A phenylalanine, one helical turn from a second phenylalanine and near a short strand, marked the site considered here. The target was the Winogradskyella protein required for attachment to host cells, possibly a single domain of it, and the binder was a 120-residue nanobody. All structures and binding effects were predicted from computer models, and none was measured.

Target sequence: MKNIGIWIDKEKAHILSVTAESVDMITIKSQEDESTFQMMGRPGGATEIIKDRKVLERQKQKTKQFFNDVISNIGEEIKGLIILGPSQMIQQFAKVIKQDYKNLDKKVREVVKSQKMTDNQLKAFVKEFYMPKQ

Starting binder: QLQLVESGGGLVQPGGSLRLSCEASGFTFRRYLMAWYRQAPGKQRELVAFIILSVLIEYADSVKGRFTISRDNAKNTVYLQMNSLRPEDTAIYYCAKSPFSTVYPTEIYWGKGTPVTVSS

Folding the sequences together gives this model.
Amino acid sequence: MKNIGIWIDKEKAHILSVTAESVDMITIKSQEDESTFQMMGRPGGATEIIKDRKVLERQKQKTKQFFNDVISNIGEEIKGLIILGPSQMIQQFAKVIKQDYKNLDKKVREVVKSQKMTDNQLKAFVKEFYMPKQ
Amino acid sequence: QLQLVESGGGLVQPGGSLRLSCEASGFTFRRYLMAWYRQAPGKQRELVAFIILSVLIEYADSVKGRFTISRDNAKNTVYLQMNSLRPEDTAIYYCAKSPFSTVYPTEIYWGKGTPVTVSS
Repeated sequence: MKNIGIWIDKEKAHILSVTAESVDMITIKSQEDESTFQMMGRPGGATEIIKDRKVLERQKQKTKQFFNDVISNIGEEIKGLIILGPSQMIQQFAKVIKQDYKNLDKKVREVVKSQKMTDNQLKAFVKEFYMPKQ
Repeated sequence: QLQLVESGGGLVQPGGSLRLSCEASGFTFRRYLMAWYRQAPGKQRELVAFIILSVLIEYADSVKGRFTISRDNAKNTVYLQMNSLRPEDTAIYYCAKSPFSTVYPTEIYWGKGTPVTVSS
């Protein structure tokens, strides 16, 4: 069983797995930006269209697909989970977990708001968070 | 009993430096978000910097590049190194603690404050 940290923002998620002496990280990219960029292939006009109801509905569907893909990559035998990232994104992700993944929700230990962390900062944070108390 | 004791404030000229210290007792220091706030006369108390564990550090935009927060868990002490001080940095500086989460706000415990005056 492993302790898990997840950084999640609109562009990507980092899944960090803590083992005895190491932190391993994988990265899952969000398709939301690629789909929006493809629809916005024309300069200028696409910015005004991005608030179009049809575009926004596609973005919501892709965001939910992104969250489900991230969760499927955590595995099933975890001891604990922390979630880090920008406020709006982590609130949405935590809500999906609470509503749709009740067993995983029981493992959520902390949700930490942060706008930006380097990969090294994130690894160090997750490692220190899961250090023995003594 | 729970205590936060600030020190290191004083009078300094613009461009000068000060180092604030906050010694903590009565709780498991390394498990708490530690922060510095400041309150200028007639203004609301504002966040200056916080540190979670020894890794996650954030600053108010007005102090980025000039101030550095750090902590020493062995001494139960959090520091604020203030460089390139300006008259607008004049305030009472408060040490604070809170639980880890910045999304689920909880009780903030305040120190008594240490005054800093930057006189032009």

Numbering runs sequentially along each chain, without an antibody scheme. Each mutant was made from and compared with the reference, meaning the best design so far. The first reference was the starting binder, which could not be placed reliably on the target.

Predicted affinity after L53->W, in the binder's CDR2 loop, was reduced. Tryptophan is much bulkier than leucine, but neither design had a dependable pose, so no particular clash could be blamed.

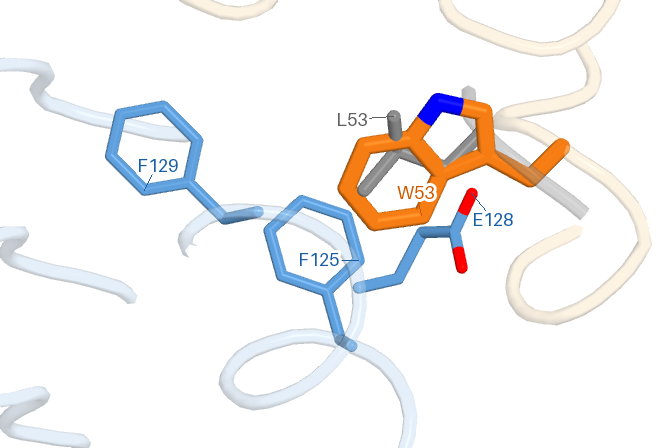
L53->W near target F125, E128 and F129, with the old side chain gray, the new one orange and target residues blue. These views use one predicted model apiece and draw its polar contacts as dashes; the description keeps to bonds found in a majority of the models.

The modelled outcome of L53->I for engagement of the target was a loss. Isoleucine keeps leucine's size but branches closer to the backbone, so shape may have mattered, although the pose remained uncertain.

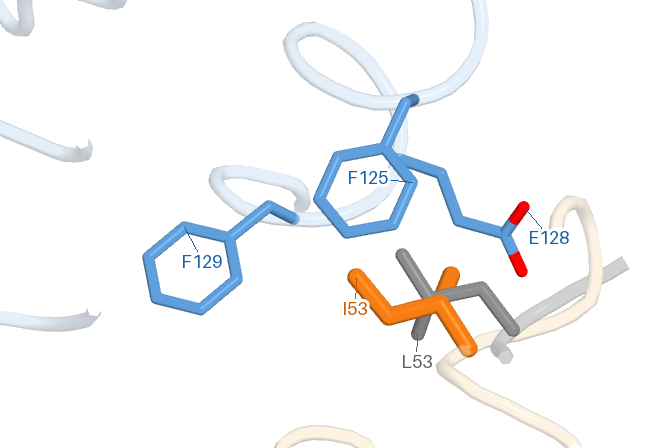
L53->I near target F125, E128 and F129.

With V55->K, also in CDR2, the binder was predicted to grip the target less well. A small hydrophobic side chain became long and positively charged, with no trustworthy contacts to explain the cost.

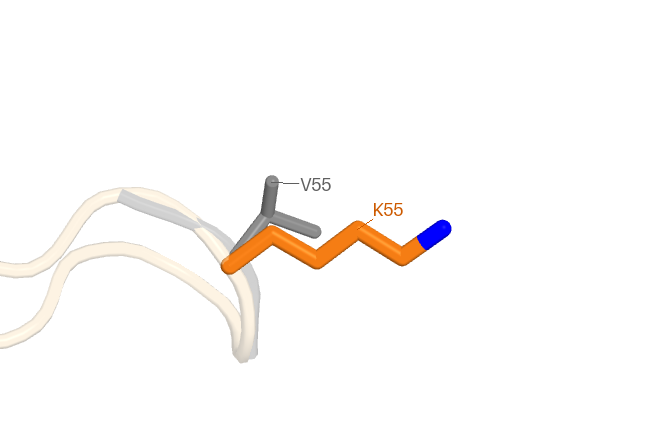
V55->K, with the old binder laid onto the new pose and no target residue close enough to draw.

Following R30->K in CDR1, the binder was expected to bind more weakly. Lysine preserves the charge but lacks arginine's flat, hydrogen-bonding guanidinium group. Whether that group met the target was unresolved.

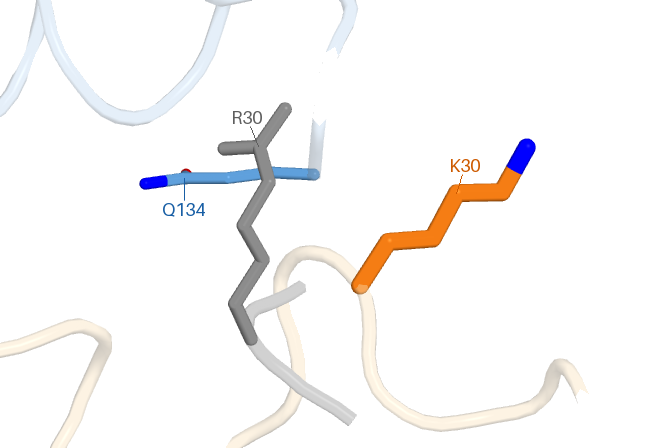
R30->K near target Q134, with the old binder laid onto the new pose.

The binder was changed by S101->I in CDR3, and computed binding was impaired. A small hydroxyl-bearing side chain gave way to a branched hydrocarbon, again without a settled pose to interpret.

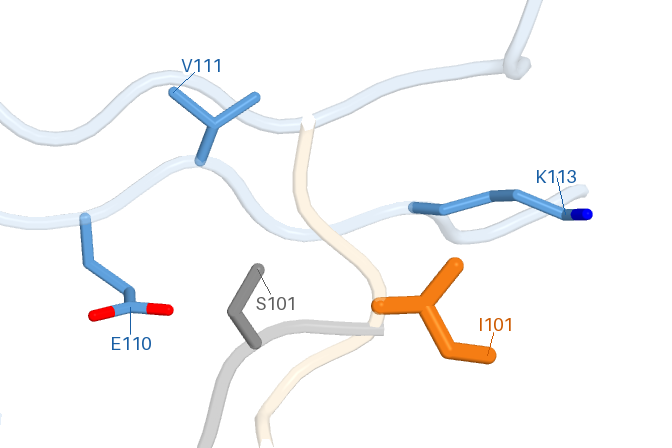
S101->I near target E110, V111 and K113.

Predicted affinity after F100->Y, next door in CDR3, fell. The added hydroxyl would be costly to bury without a partner, but the placement was too uncertain to confirm this. The starting binder remained the reference.

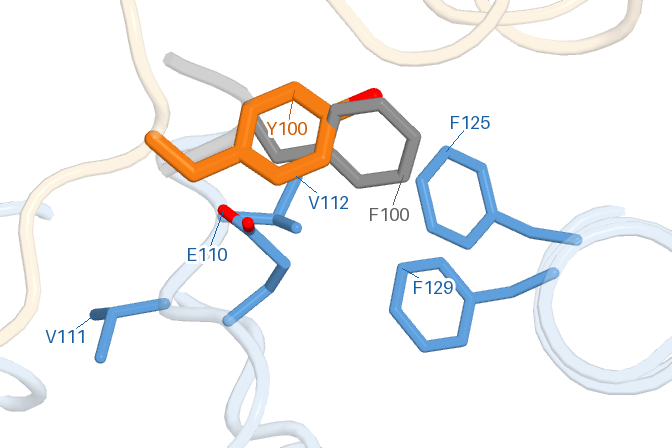
F100->Y near target E110, V112, F125 and F129, with the old binder laid onto the new pose.

The outcome of L56->Y in CDR2 was a predicted improvement in engagement, and a credible pose emerged. The tyrosine lay against target S114, M117 and F125, the phenylalanine introduced above, and hydrogen-bonded to the backbone of target Q115. A ring with a polar tip plausibly suited this mix of hydrophobic side chains and exposed backbone. This mutant became the reference.

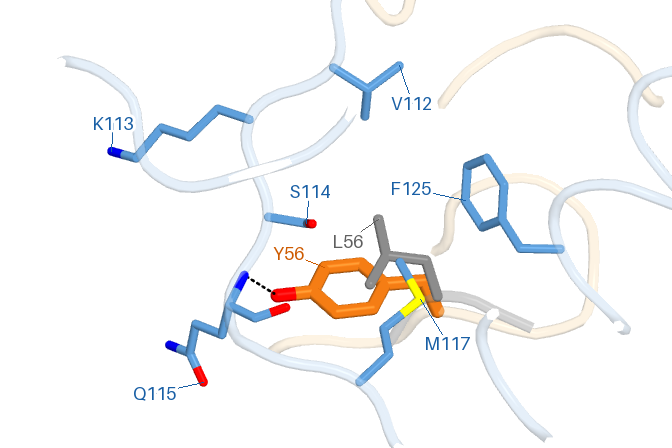
L56->Y near target S114, Q115, M117 and F125.

With S54->R in CDR2, the modelled grip worsened. The serine had hydrogen-bonded to target E128 through both its backbone and its side chain, whereas the mutant had no reliable placement. Arginine might seem a natural partner for glutamate, but the close geometry probably favored a short side chain.

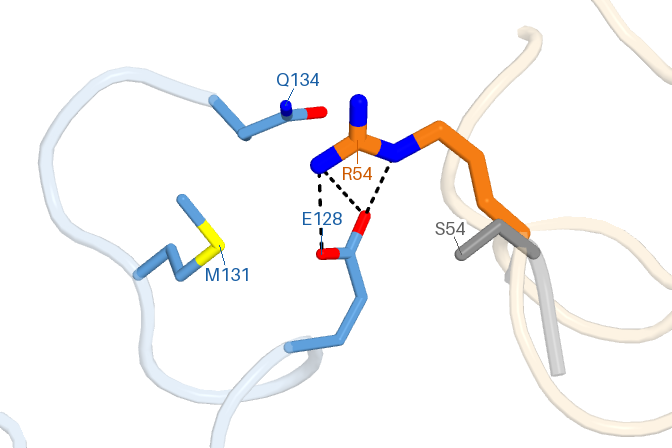
S54->R near target E128, M131 and Q134.

Following T102->Y and V103->I together in CDR3, the binder was predicted to bind more strongly. The threonine had touched target K113 and hydrogen-bonded to its backbone. Tyrosine gave up that bond but kept the backbone-to-backbone bond with target V111, and spread across target S87, I90, Q91, V111 and K113. Binder I103 rested on V111 as valine had, while binder R30 lost a hydrogen bond to the backbone of target E128. The broader packing may explain the gain, though neither change was tested alone. Both were carried forward.

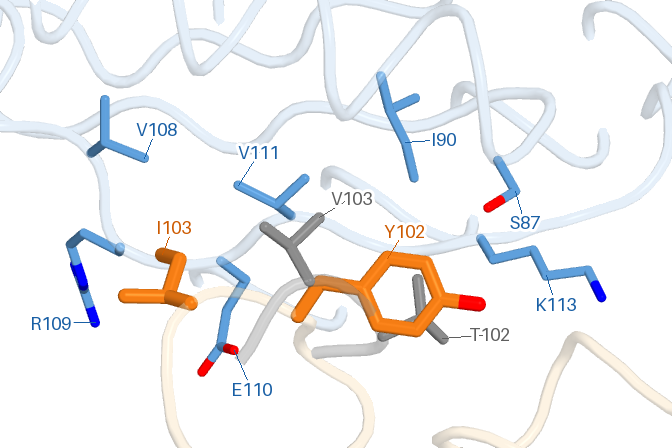
T102->Y and V103->I near target S87, I90, V111 and K113.

The binder was changed by I52->L and Y56->D in CDR2, and predicted binding was severely impaired. Both original residues had leaned on target F125, and the mutant could no longer be placed with confidence. Aspartate would put a short, charged group beside hydrophobic target M117 and F125, a likely penalty, but the altered branching at binder position 52 could also have contributed.

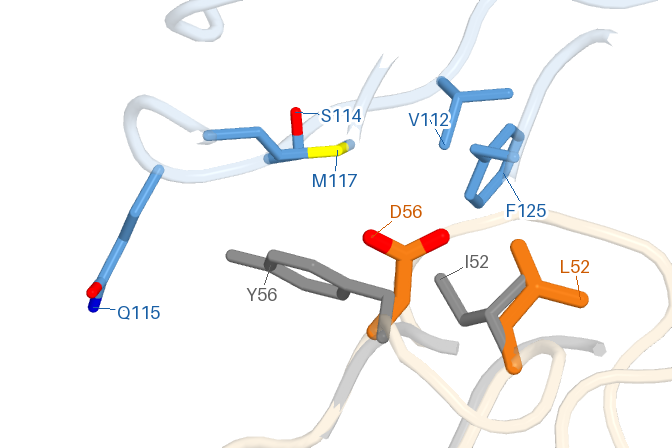
I52->L and Y56->D near target S114, Q115, M117 and F125, with the mutant laid onto the earlier design's pose.

Computed affinity after S101->G dropped sharply. The serine had nestled against target E110, hydrogen-bonding to it and to the backbone of target V111. With glycine, the pose became uncertain. Glycine removes the hydroxyl and loosens the loop, and the earlier loss with isoleucine was also consistent with a role for that hydroxyl.

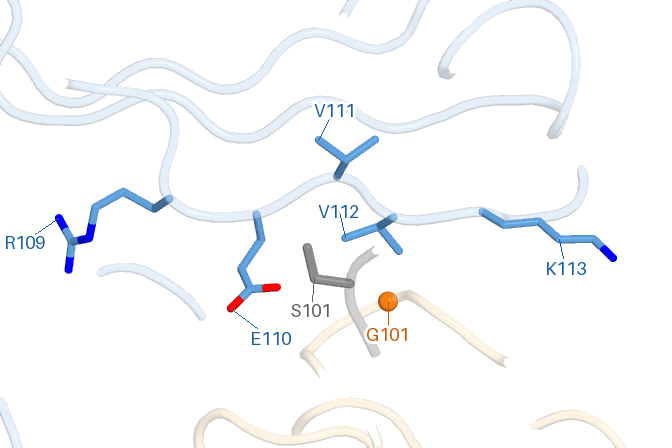
S101->G near target E110, V111 and V112.

For modelled engagement, the outcome of F100->M was an improvement. Methionine met the same target residues as phenylalanine, namely E110, V112 and F129, and neighboring binder S101 gained a hydrogen bond from its backbone to E110. A flexible hydrophobic side chain may have let the loop settle better against the strand. The change was kept.

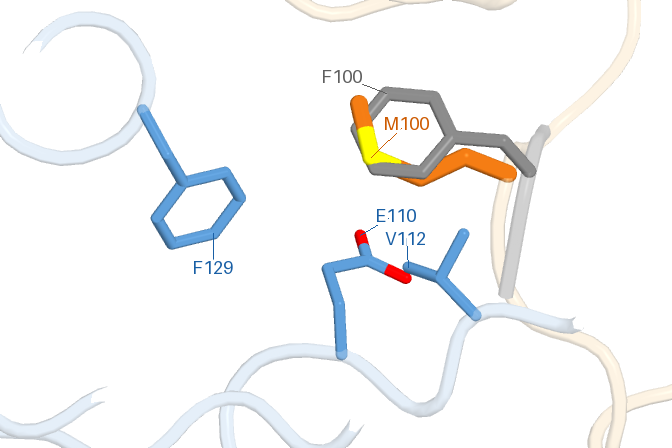
F100->M near target E110, V112 and F129.

With Y56->F, the binder was predicted to hold the target far less well. Only the hydroxyl was removed, yet the pose in which tyrosine had contacted target S114, M117 and F125 was no longer well defined. This suggested that an aromatic ring here depended on the hydrogen bond to the backbone of target Q115.

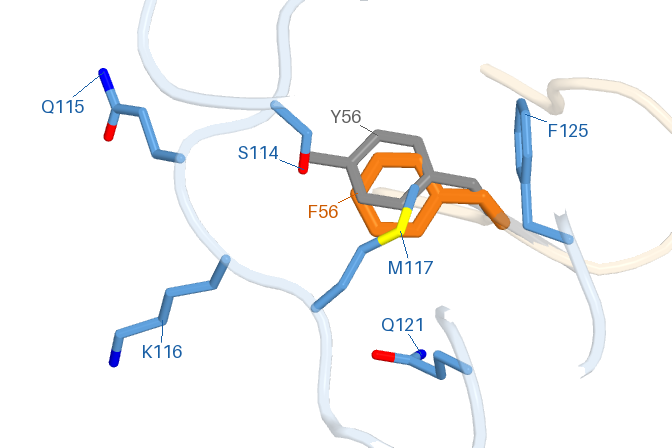
Y56->F near target S114, Q115, M117 and F125.

Following R31->F in CDR1, expected binding was much weaker. Arginine had hydrogen-bonded to the backbone of target F129. Phenylalanine packed against that residue instead, and binder R30 picked up contact with target P132. The added packing apparently could not replace the polar interaction or the positive charge.

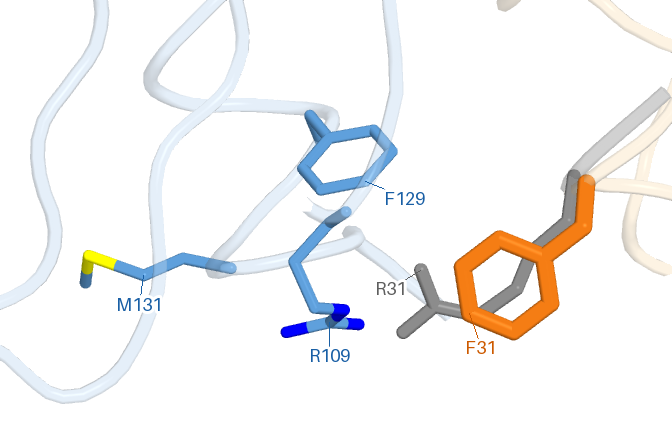
R31->F near target R109, F129 and M131.

The binder was changed by L53->F and M100->L, with essentially no net effect on predicted binding. Binder F53 retained contact with target F125, E128 and F129, but L100 only grazed target E110, V111 and V112 and no longer reached F129. Binder S54 lost its hydrogen bonds to E128, while binder R30 formed a salt bridge with it. New hydrogen bonds also linked binder R31 to the backbone of target M131, and the backbone of binder V55 to target Q121. Gains and losses may have cancelled, and neither change was kept.

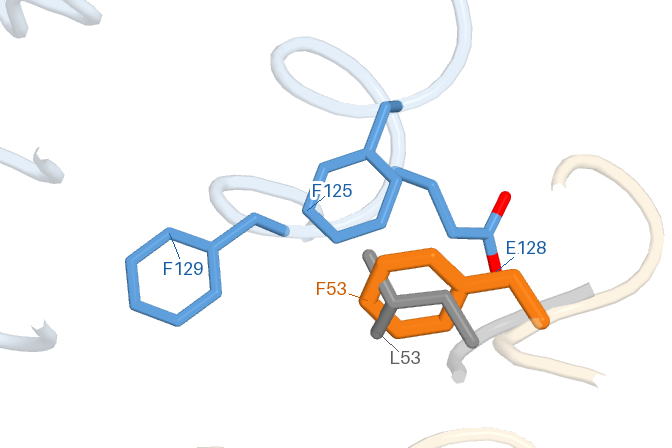
L53->F near target F125, E128 and F129.

Predicted affinity after L33->R in CDR1 improved. Neither leucine nor arginine touched the target consistently, so the contacts did not explain the gain. This mutant became the reference.

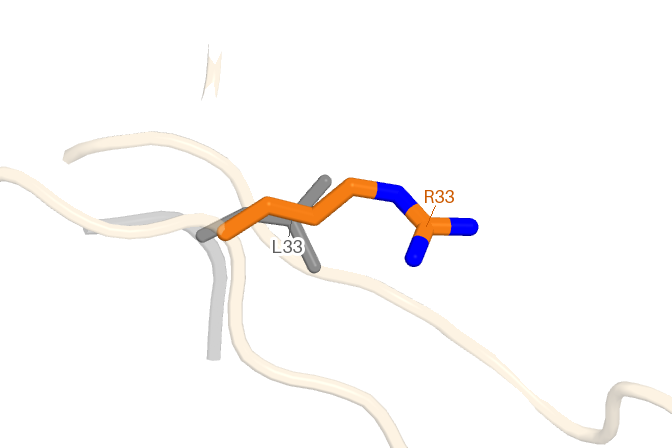
L33->R, with no target residue close enough to draw.

The outcome of Y56->L, a return to the starting residue, was about the same computed engagement. Leucine still touched target S114 and F125 but lost M117 and the bond to Q115. Meanwhile, binder V55 reached target Q121, and binder R30 hydrogen-bonded to the backbone of target E128. The tyrosine hydroxyl thus seemed dispensable in this mutant, perhaps because the changes adopted since now helped hold the pose. Why leucine was tolerated when phenylalanine had fared so poorly remained unclear. The reference kept tyrosine.

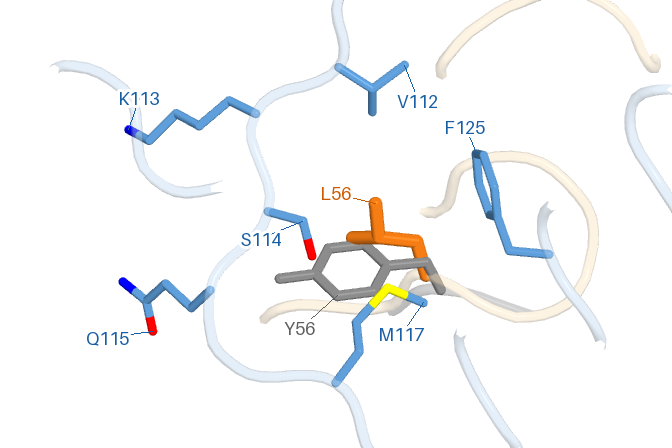
Y56->L near target S114, Q115, M117 and F125.

With L53->H, the predicted grip was far worse. Histidine occupied leucine's place against target F125, E128 and F129, but binder S101 lost hydrogen bonds to target E110 and V111. New contacts from binder R30 to target E128 and M131 did not compensate. A polar ring probably suited the paired phenylalanines poorly, and its effect seemed to extend to CDR3.

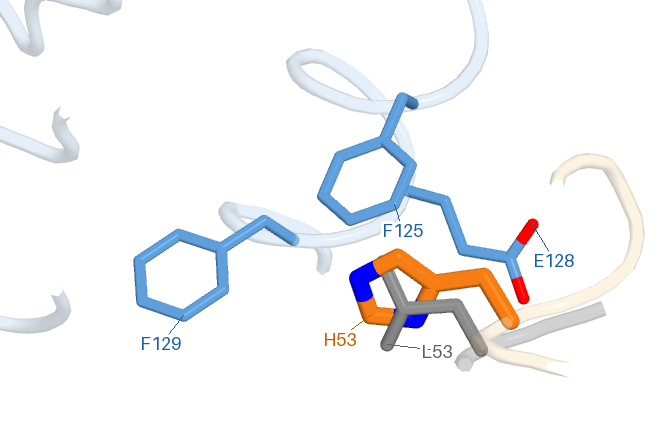
L53->H near target F125, E128 and F129.

The best design overall carried L33->R, L56->Y, F100->M, T102->Y and V103->I. It was predicted to bind far better than the start, with moderate confidence in its modelled interface.

Final binder: QLQLVESGGGLVQPGGSLRLSCEASGFTFRRYRMAWYRQAPGKQRELVAFIILSVYIEYADSVKGRFTISRDNAKNTVYLQMNSLRPEDTAIYYCAKSPMSYIYPTEIYWGKGTPVTVSS

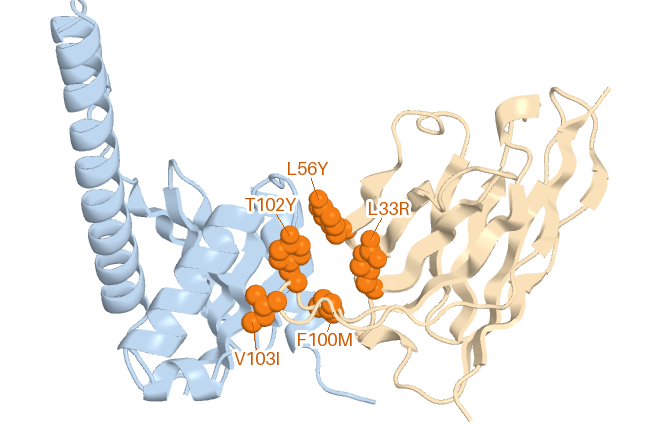
The final complex, with the target pale blue, the binder pale orange and side chains that differ from the start as orange spheres.

The predictions favored a binder that covered the target's F125 and F129 with hydrophobic side chains and hydrogen-bonded around them. In CDR2, that meant aliphatic I52, L53 and V55 against target F125, a small S54 paired with target E128, and Y56 reaching the backbone of target Q115, although leucine served about as well there in the final background. In CDR3, they favored flexible M100 against target V112 and F129, the S101 hydroxyl at target E110 and V111, and the larger Y102 and I103 as a pair along the strand. Arginine was preferred at binder positions 31 and 33, the latter for no visible reason. They disfavored histidine, tryptophan or isoleucine at binder position 53, long positive side chains at 54 or 55, phenylalanine at 31 or 56, tyrosine at 100, and loss of the serine at 101.